Reading a minibinder interface on KH homology domain-containing protein 1B

Target, from Murinae (possibly one domain of the protein): MSDLRRKGWWNVPDYFYSPLVFDMEEDQEDYIFGPDDEYLHTLEVHSNTLIQLERWFSPTGQTRVTVVGPLKARLWVMDMIRKVGSKNTLDKIKGKLMLLHIRSHPLTDQDLQIHLISGSSCWFPD

Starting binder, 66 residues: MEEIIKLILEFARGQTGTLERAYDMKEEYGMSDEEYANFLSYVLEMQAKEAIEFIKVVIEKLKELQ

In silico complex, binder last:
């Protein structure tokens, strides 16, 4: 039997007890997750995370994001969201490429490894 | 008051959506009933913590009306 589901991340209690919590601009929500969050499930499944979005926590103009799941996956998701919303043009382009990738493909260990090395621009399939 | 009603509805929709996606994950990942029960218990615990914080927000907004 091969392990096709990243070893059952959904049953690891520590992934839920130490969530990654950060804010994003509310006006980026439709772009990243789609209207009415239609892409949210795909992003969660492809990243092996659960993502909760809360507008009622944050002051004006921001949405609080809570991500649970394996650490490398949580960090990848946060980096993608922050880059998509970045004022830096190169970071914004990288974030949008990360978004296109995860909408279409499950993240691989290689995808997560390349991100953690940093400085590399090889975040998407060839 | 209308603002508070909208917040309550938005919170409820968000919590319901999370439970629907958790069930979709059960199907996507082929979780056993035991795996799903454990997963759901973690999700519900997270939701309970969020509900406590939401109630505090509602209480503060109600105090502002009086």
């Amino acid at each position: 039997m091969s392990d096709l589901r990243r070893k059952g991340w959904w049953n690891v209690p520590d992934y839920f007890y130490s969530p990654l919590v950060f804010d994003m601009e509310e006006d980026q929500e439709d772009y990243i997750f789609g209207p009415d969050d239609e892409y949210l499930h795909t992003l969660e499944v492809h990243s092996n995370t659960l993502i909760q979005l809360e507008r009622w926590f944050s002051p004006t103009g921001q949405t609080r994001v809570t991500v649970v799941g394996p650490l490398k996956a949580r960090l990848w998701v946060m980096d993608m969201i922050r880059k998509v919303g970045s004022k830096n043009t190169l970071d914004k382009i990288k974030g949008k490429l990360m978004l296109l990738h995860i909408r279409s493909h499950p993240l691989t260990d290689q995808d997560l490894q390349i991100h953690l090395i940093s400085g590399s621009s090889c975040w998407f399939p060839d | 008051m209308e603002e508070i009603i909208k917040l309550i509805l938005e919170f409820a929709r968000g919590q319901t959506g999370t439970l629907e996606r958790a069930y979709d994950m059960k199907e996507e990942y082929g979780m056993s009933d035991e795996e799903y029960a454990n997963f759901l218990s973690y999700v519900l615990e997270m939701q309970a913590k969020e509900a406590i914080e939401f109630i505090k927000v509602v209480i503060e907004k109600l105090k502002e009306l009086q």

The target site offers aromatic side chains (W9, W10, F16, Y17, W56), a helix bearing L40, H41, E44 and V45, and strand residues including L50, Q52 and E54. Nothing here was measured in a lab: structures and outcomes alike are computed predictions.

Mutations are always in the binder, and target residues are labelled as such. Each variant is compared with the parent sequence, the best design so far, which stays unless a replacement is stated.

Problem: Is the binder predicted to be worse than the parent sequence after M31->V, F39->M and E50->A?

Solution: Yes, far worse. Loop residue V31 still meets target W10, and M39 in helix 2 still meets target W10 and F16. A50 removes a like charge near target E54 but makes little contact. These modest changes do not explain so large a drop.

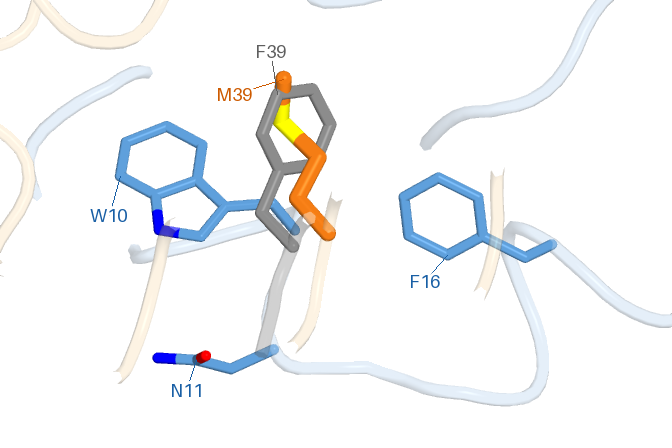
F39->M beside target W10, N11 and F16, with the old side chain gray, the new one orange and target residues blue. Each close-up shows one of several predicted models, with close polar atoms joined by dashes; only those that persist from model to model count as bonds in the text.

Problem: Tell me if R21->K, D24->E and Y42->F compromise predicted binding.

Solution: Yes, they do. In helix 1, K21 keeps the salt bridge to target E44 but loses arginine's packing against target L40 and H41. Position 24 also lets go of that histidine, while F42 keeps tyrosine's contacts. Thinner coverage of the target helix may be the cost.

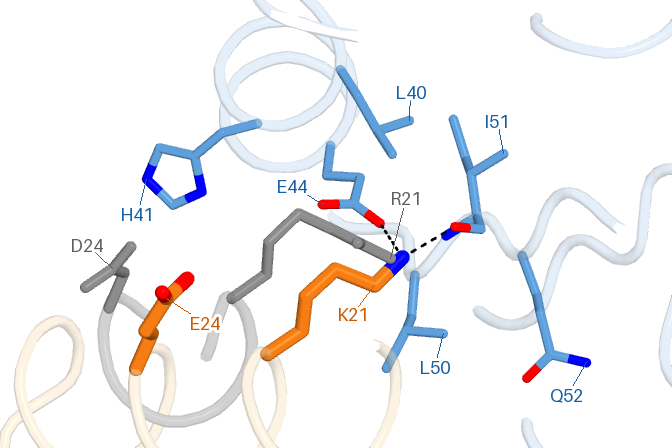
R21->K and D24->E near target L40, H41 and E44.

Problem: With D24->E alone, would you expect a stronger or weaker binder?

Solution: Neither; the prediction is comparable. The longer acid trades packing on target H41 for a hydrogen bond to it. This suggests that the previous loss involved K21 or F42.

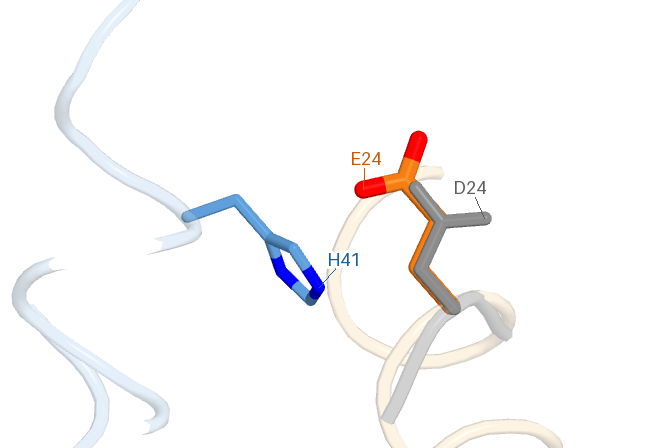
D24->E beside target H41.

Problem: Do F11->L, R21->W and E28->D make a worse binder in the model?

Solution: Yes, far worse. In the parent sequence, these helix 1 positions meet target W56, E44 and V45, respectively. Tryptophan cannot form arginine's salt bridge, and the other replacements are smaller, but the variant cannot be placed reliably, so its contacts and the culprit are unknown.

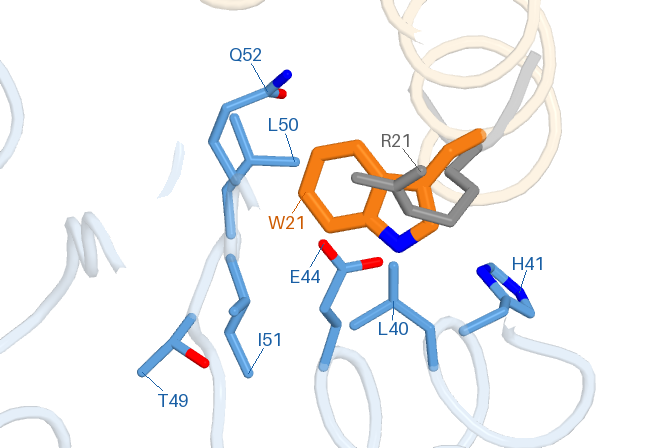
R21->W laid onto the parent sequence's pose, near target L40, H41 and E44.

Problem: Tell me if Y42->L and E50->S compromise modelled binding.

Solution: They don't; they strengthen it, and this variant becomes the parent sequence. In helix 2, L42 keeps tyrosine's contacts with target N11, P13 and F16 and adds Y17. S50 replaces a like charge near target E54 with hydrogen bonds to target Q52 and E54. Either mutation, or both, could account for the gain.

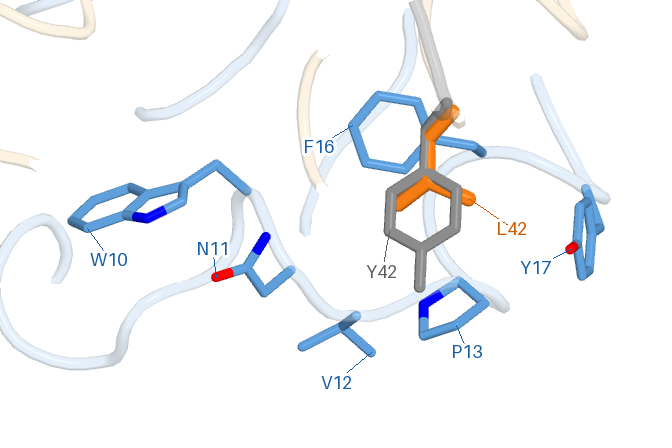
Y42->L among target N11, P13, F16 and Y17.

Problem: Would S50->Y give a stronger or weaker predicted binder?

Solution: Weaker. Tyrosine reaches target W56 and T66 but gives up serine's hydrogen bonds, and binder V43 and M46 lose contact with target L50 and Q52. The ring may be too bulky here.

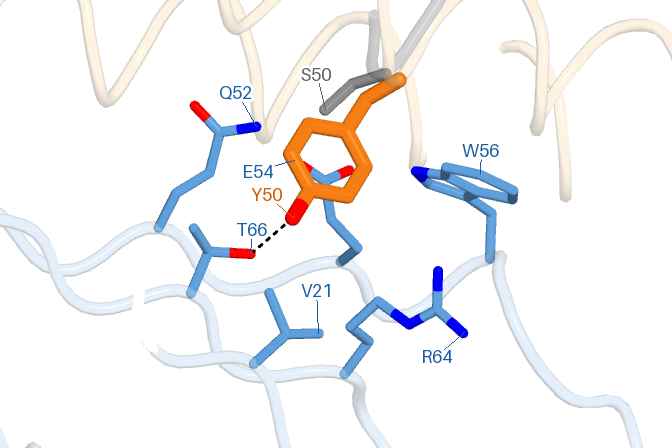
S50->Y near target Q52, E54, W56 and T66.

Problem: Is the binder expected to be worse after F39->H?

Solution: No, about the same. Histidine still packs against target W10 and F16 and adds a hydrogen bond to that tryptophan's backbone. The position apparently tolerates some polarity.

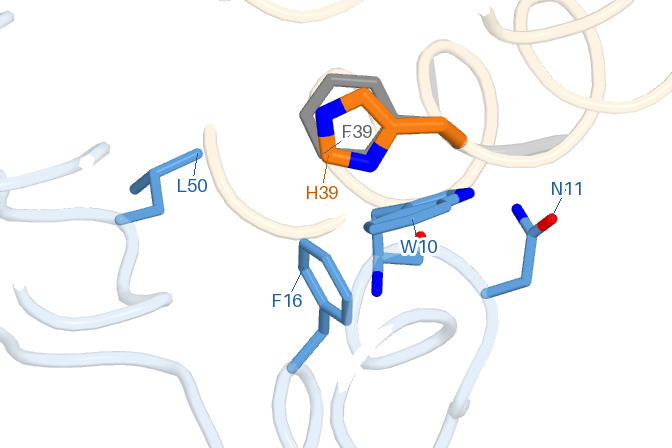
F39->H beside target W10 and F16.

Problem: Tell me if L7->I compromises computed binding.

Solution: No, it is intact. This helix 1 residue now only grazes target W56, which suggests that leucine's closer fit contributes little.

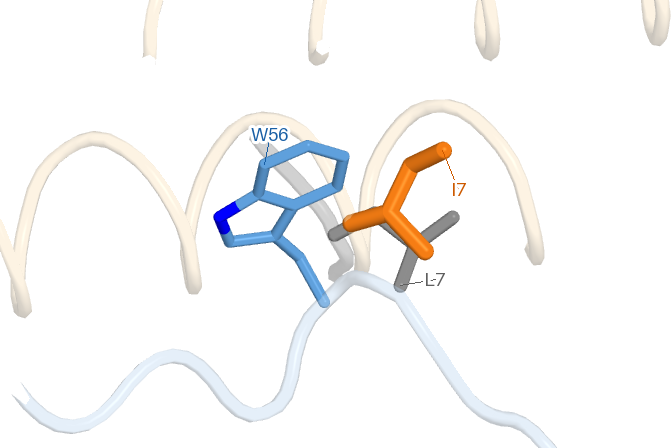
L7->I beside target W56.

Problem: If F54->L were made, would you predict a stronger or weaker binder?

Solution: Neither; comparable to before. From helix 2, leucine rests against target W56 as phenylalanine does, so an aromatic ring seems unnecessary.

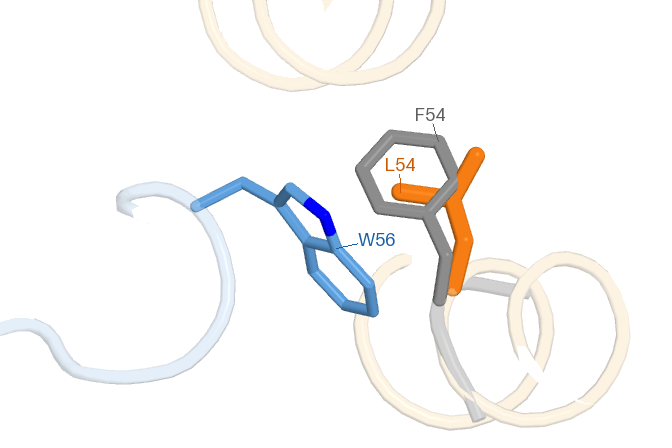
F54->L beside target W56.

Problem: Is the binder predicted to be worse after T18->R, E45->K and E53->L?

Solution: Yes, it is worse. R18 gains a salt bridge to target E44, and L53 packs on target W56 and F57, while K45 remains marginal. However, binder R21 loses its packing on target E44 and its hydrogen bond to the target I51 backbone. The two arginines may compete, though no mutation is isolated.

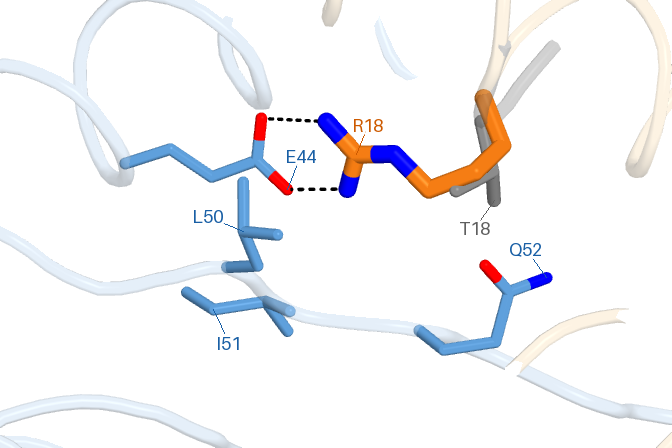
T18->R near target E44, L50, I51 and Q52.

Problem: Tell me if L7->I, T18->Q and D24->E compromise predicted binding.

Solution: They don't; they strengthen it, and all three enter the parent sequence. I7 packs on target W56, E24 hydrogen-bonds to target H41, and binder M25 and M46 gain contact with target W9 and F16, respectively. The mutations at 7 and 24 are each neutral alone, pointing to Q18 or the combination. Yet Q18 only brushes target L50, where threonine packs, so its own contacts offer no explanation.

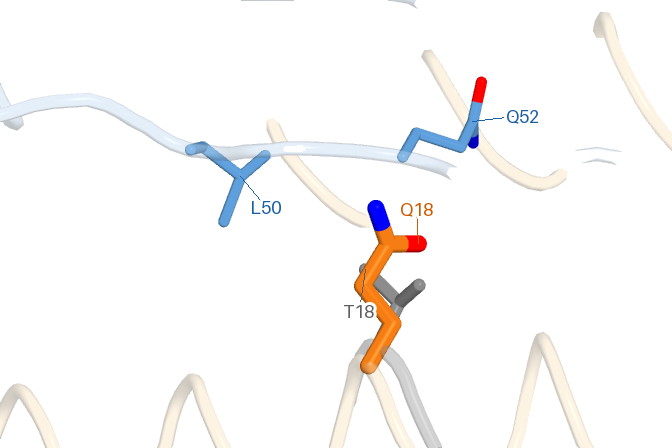
T18->Q near target L50 and Q52.

Problem: Would you expect E20->K to give a stronger or weaker binder?

Solution: Neither; the prediction is comparable. This helix 1 position makes no lasting target contact with either charge, probably why the reversal matters little.

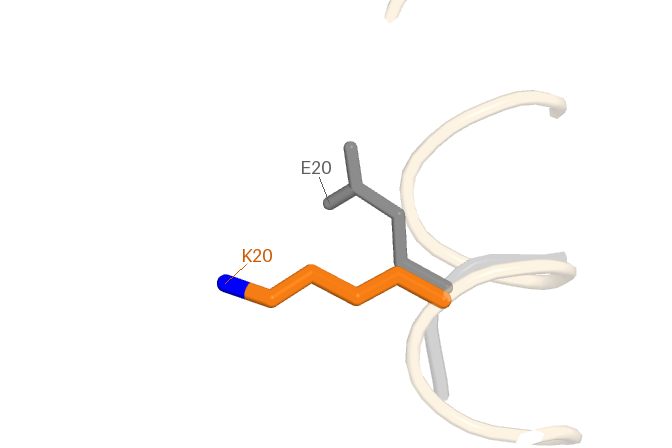
E20->K, with no target residue close enough to draw.

Problem: Does L42->P make a worse binder in the model?

Solution: Yes, it does. Proline keeps contact with target F16 but loses P13 and Y17. It also lacks the backbone NH that a helix uses for hydrogen bonding, so it may distort helix 2.

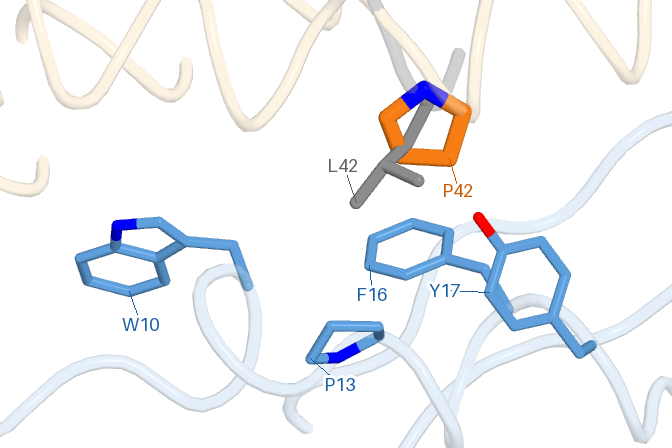
L42->P near target P13, F16 and Y17.

Problem: Tell me if Y29->E and F39->Q compromise computed binding.

Solution: Yes, severely. Both still touch target W10, but position 29, late in helix 1, loses target W9, and position 39 loses target F16. Placing an acid and an amide against this aromatic patch is plausibly costly, though their effects cannot be separated.

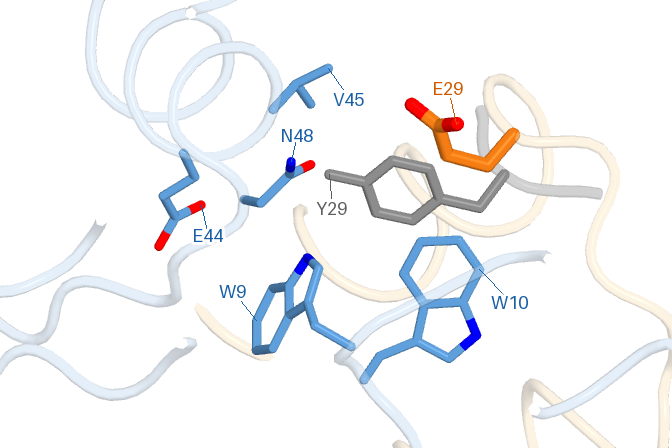
Y29->E near target W9, W10, E44 and V45.

Problem: Would E10->L give a stronger or weaker predicted binder?

Solution: Stronger, and L10 joins the parent sequence. Glutamate in helix 1 scarcely reaches target R55, whereas leucine packs against it, plausibly using arginine's hydrocarbon stretch. Binder R13 also no longer sits near that like charge, and binder Y29 gains hydrogen bonds to target W9 and the V45 backbone.

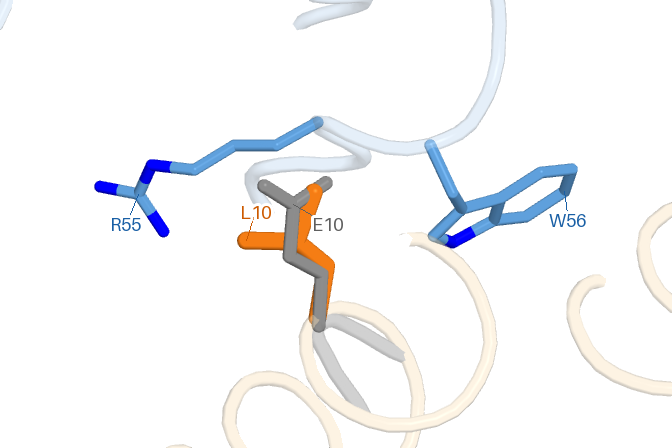
E10->L beside target R55 and W56.

Problem: Is the binder expected to be worse after Y29->L, F39->T and E53->A?

Solution: No, about the same. L29 loses tyrosine's hydrogen bonds but still packs on target W10. T39 exchanges aromatic packing for a hydrogen bond to that residue's backbone, and position 53 stays marginal. Neither ring seems essential, so the drop with E29 and Q39 may reflect those particular replacements.

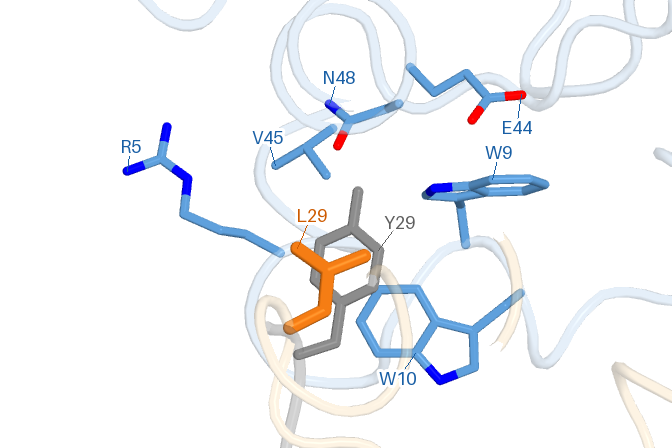
Y29->L near target W9, W10, V45 and N48.

Problem: Tell me if R21->L, F39->E and M46->N compromise modelled binding.

Solution: Yes, severely, and the binder adopts a different pose. L21 and E39 now meet the target's N-terminal region around L4. N46 abandons methionine's contacts with target F16, L50, Q52 and V68. Losing the salt bridge to target E44 while making two hydrophobic positions polar probably undermines the original fit.

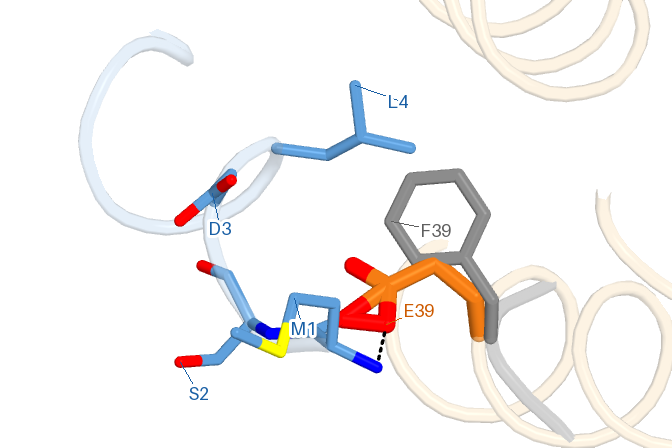
F39->E, with the old binder laid onto the new pose, near target M1, S2, D3 and L4.

The best design carries L7->I, E10->L, T18->Q, D24->E, Y42->L and E50->S. It has a confidently modelled interface and is predicted to bind far better than the start.

Final binder: MEEIIKIILLFARGQTGQLERAYEMKEEYGMSDEEYANFLSLVLEMQAKSAIEFIKVVIEKLKELQ

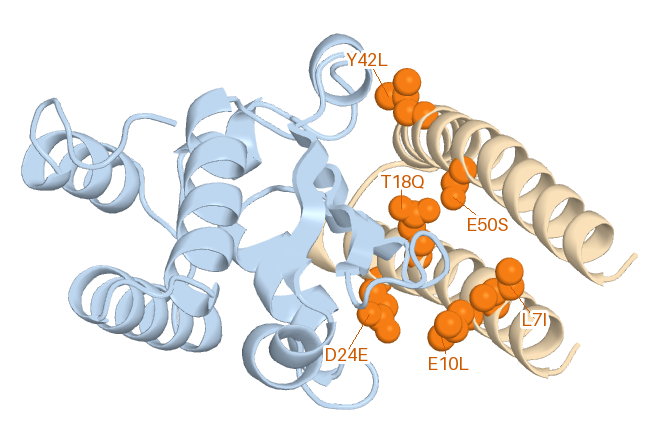
The final complex, with the target pale blue, the binder pale orange and side chains that differ from the start as orange spheres.

For this target, the predictions favor hydrophobic coverage with well-placed polar contacts. Binder L42 and M46 cover the area around target F16, L10 meets target R55, and I7, F11, F54 and V57 surround target W56. Binder Y29, M31 and F39 cover target W10, with leucine at 29 and histidine or threonine at 39 tolerated in the variants tried.

Among polar residues, the predictions favor a small hydrogen-bonding side chain at 50 facing target E54, and arginine at 21 pairing with target E44, although R21 is never mutated alone. Binder E24 meets target H41 and arrives with Q18 in a favorable combination.

They disfavor proline at 42 and tyrosine at 50. On weaker evidence from combined mutations, they also argue against acids at 29 or 39, glutamine or methionine at 39, asparagine at 46 and a second arginine at 18.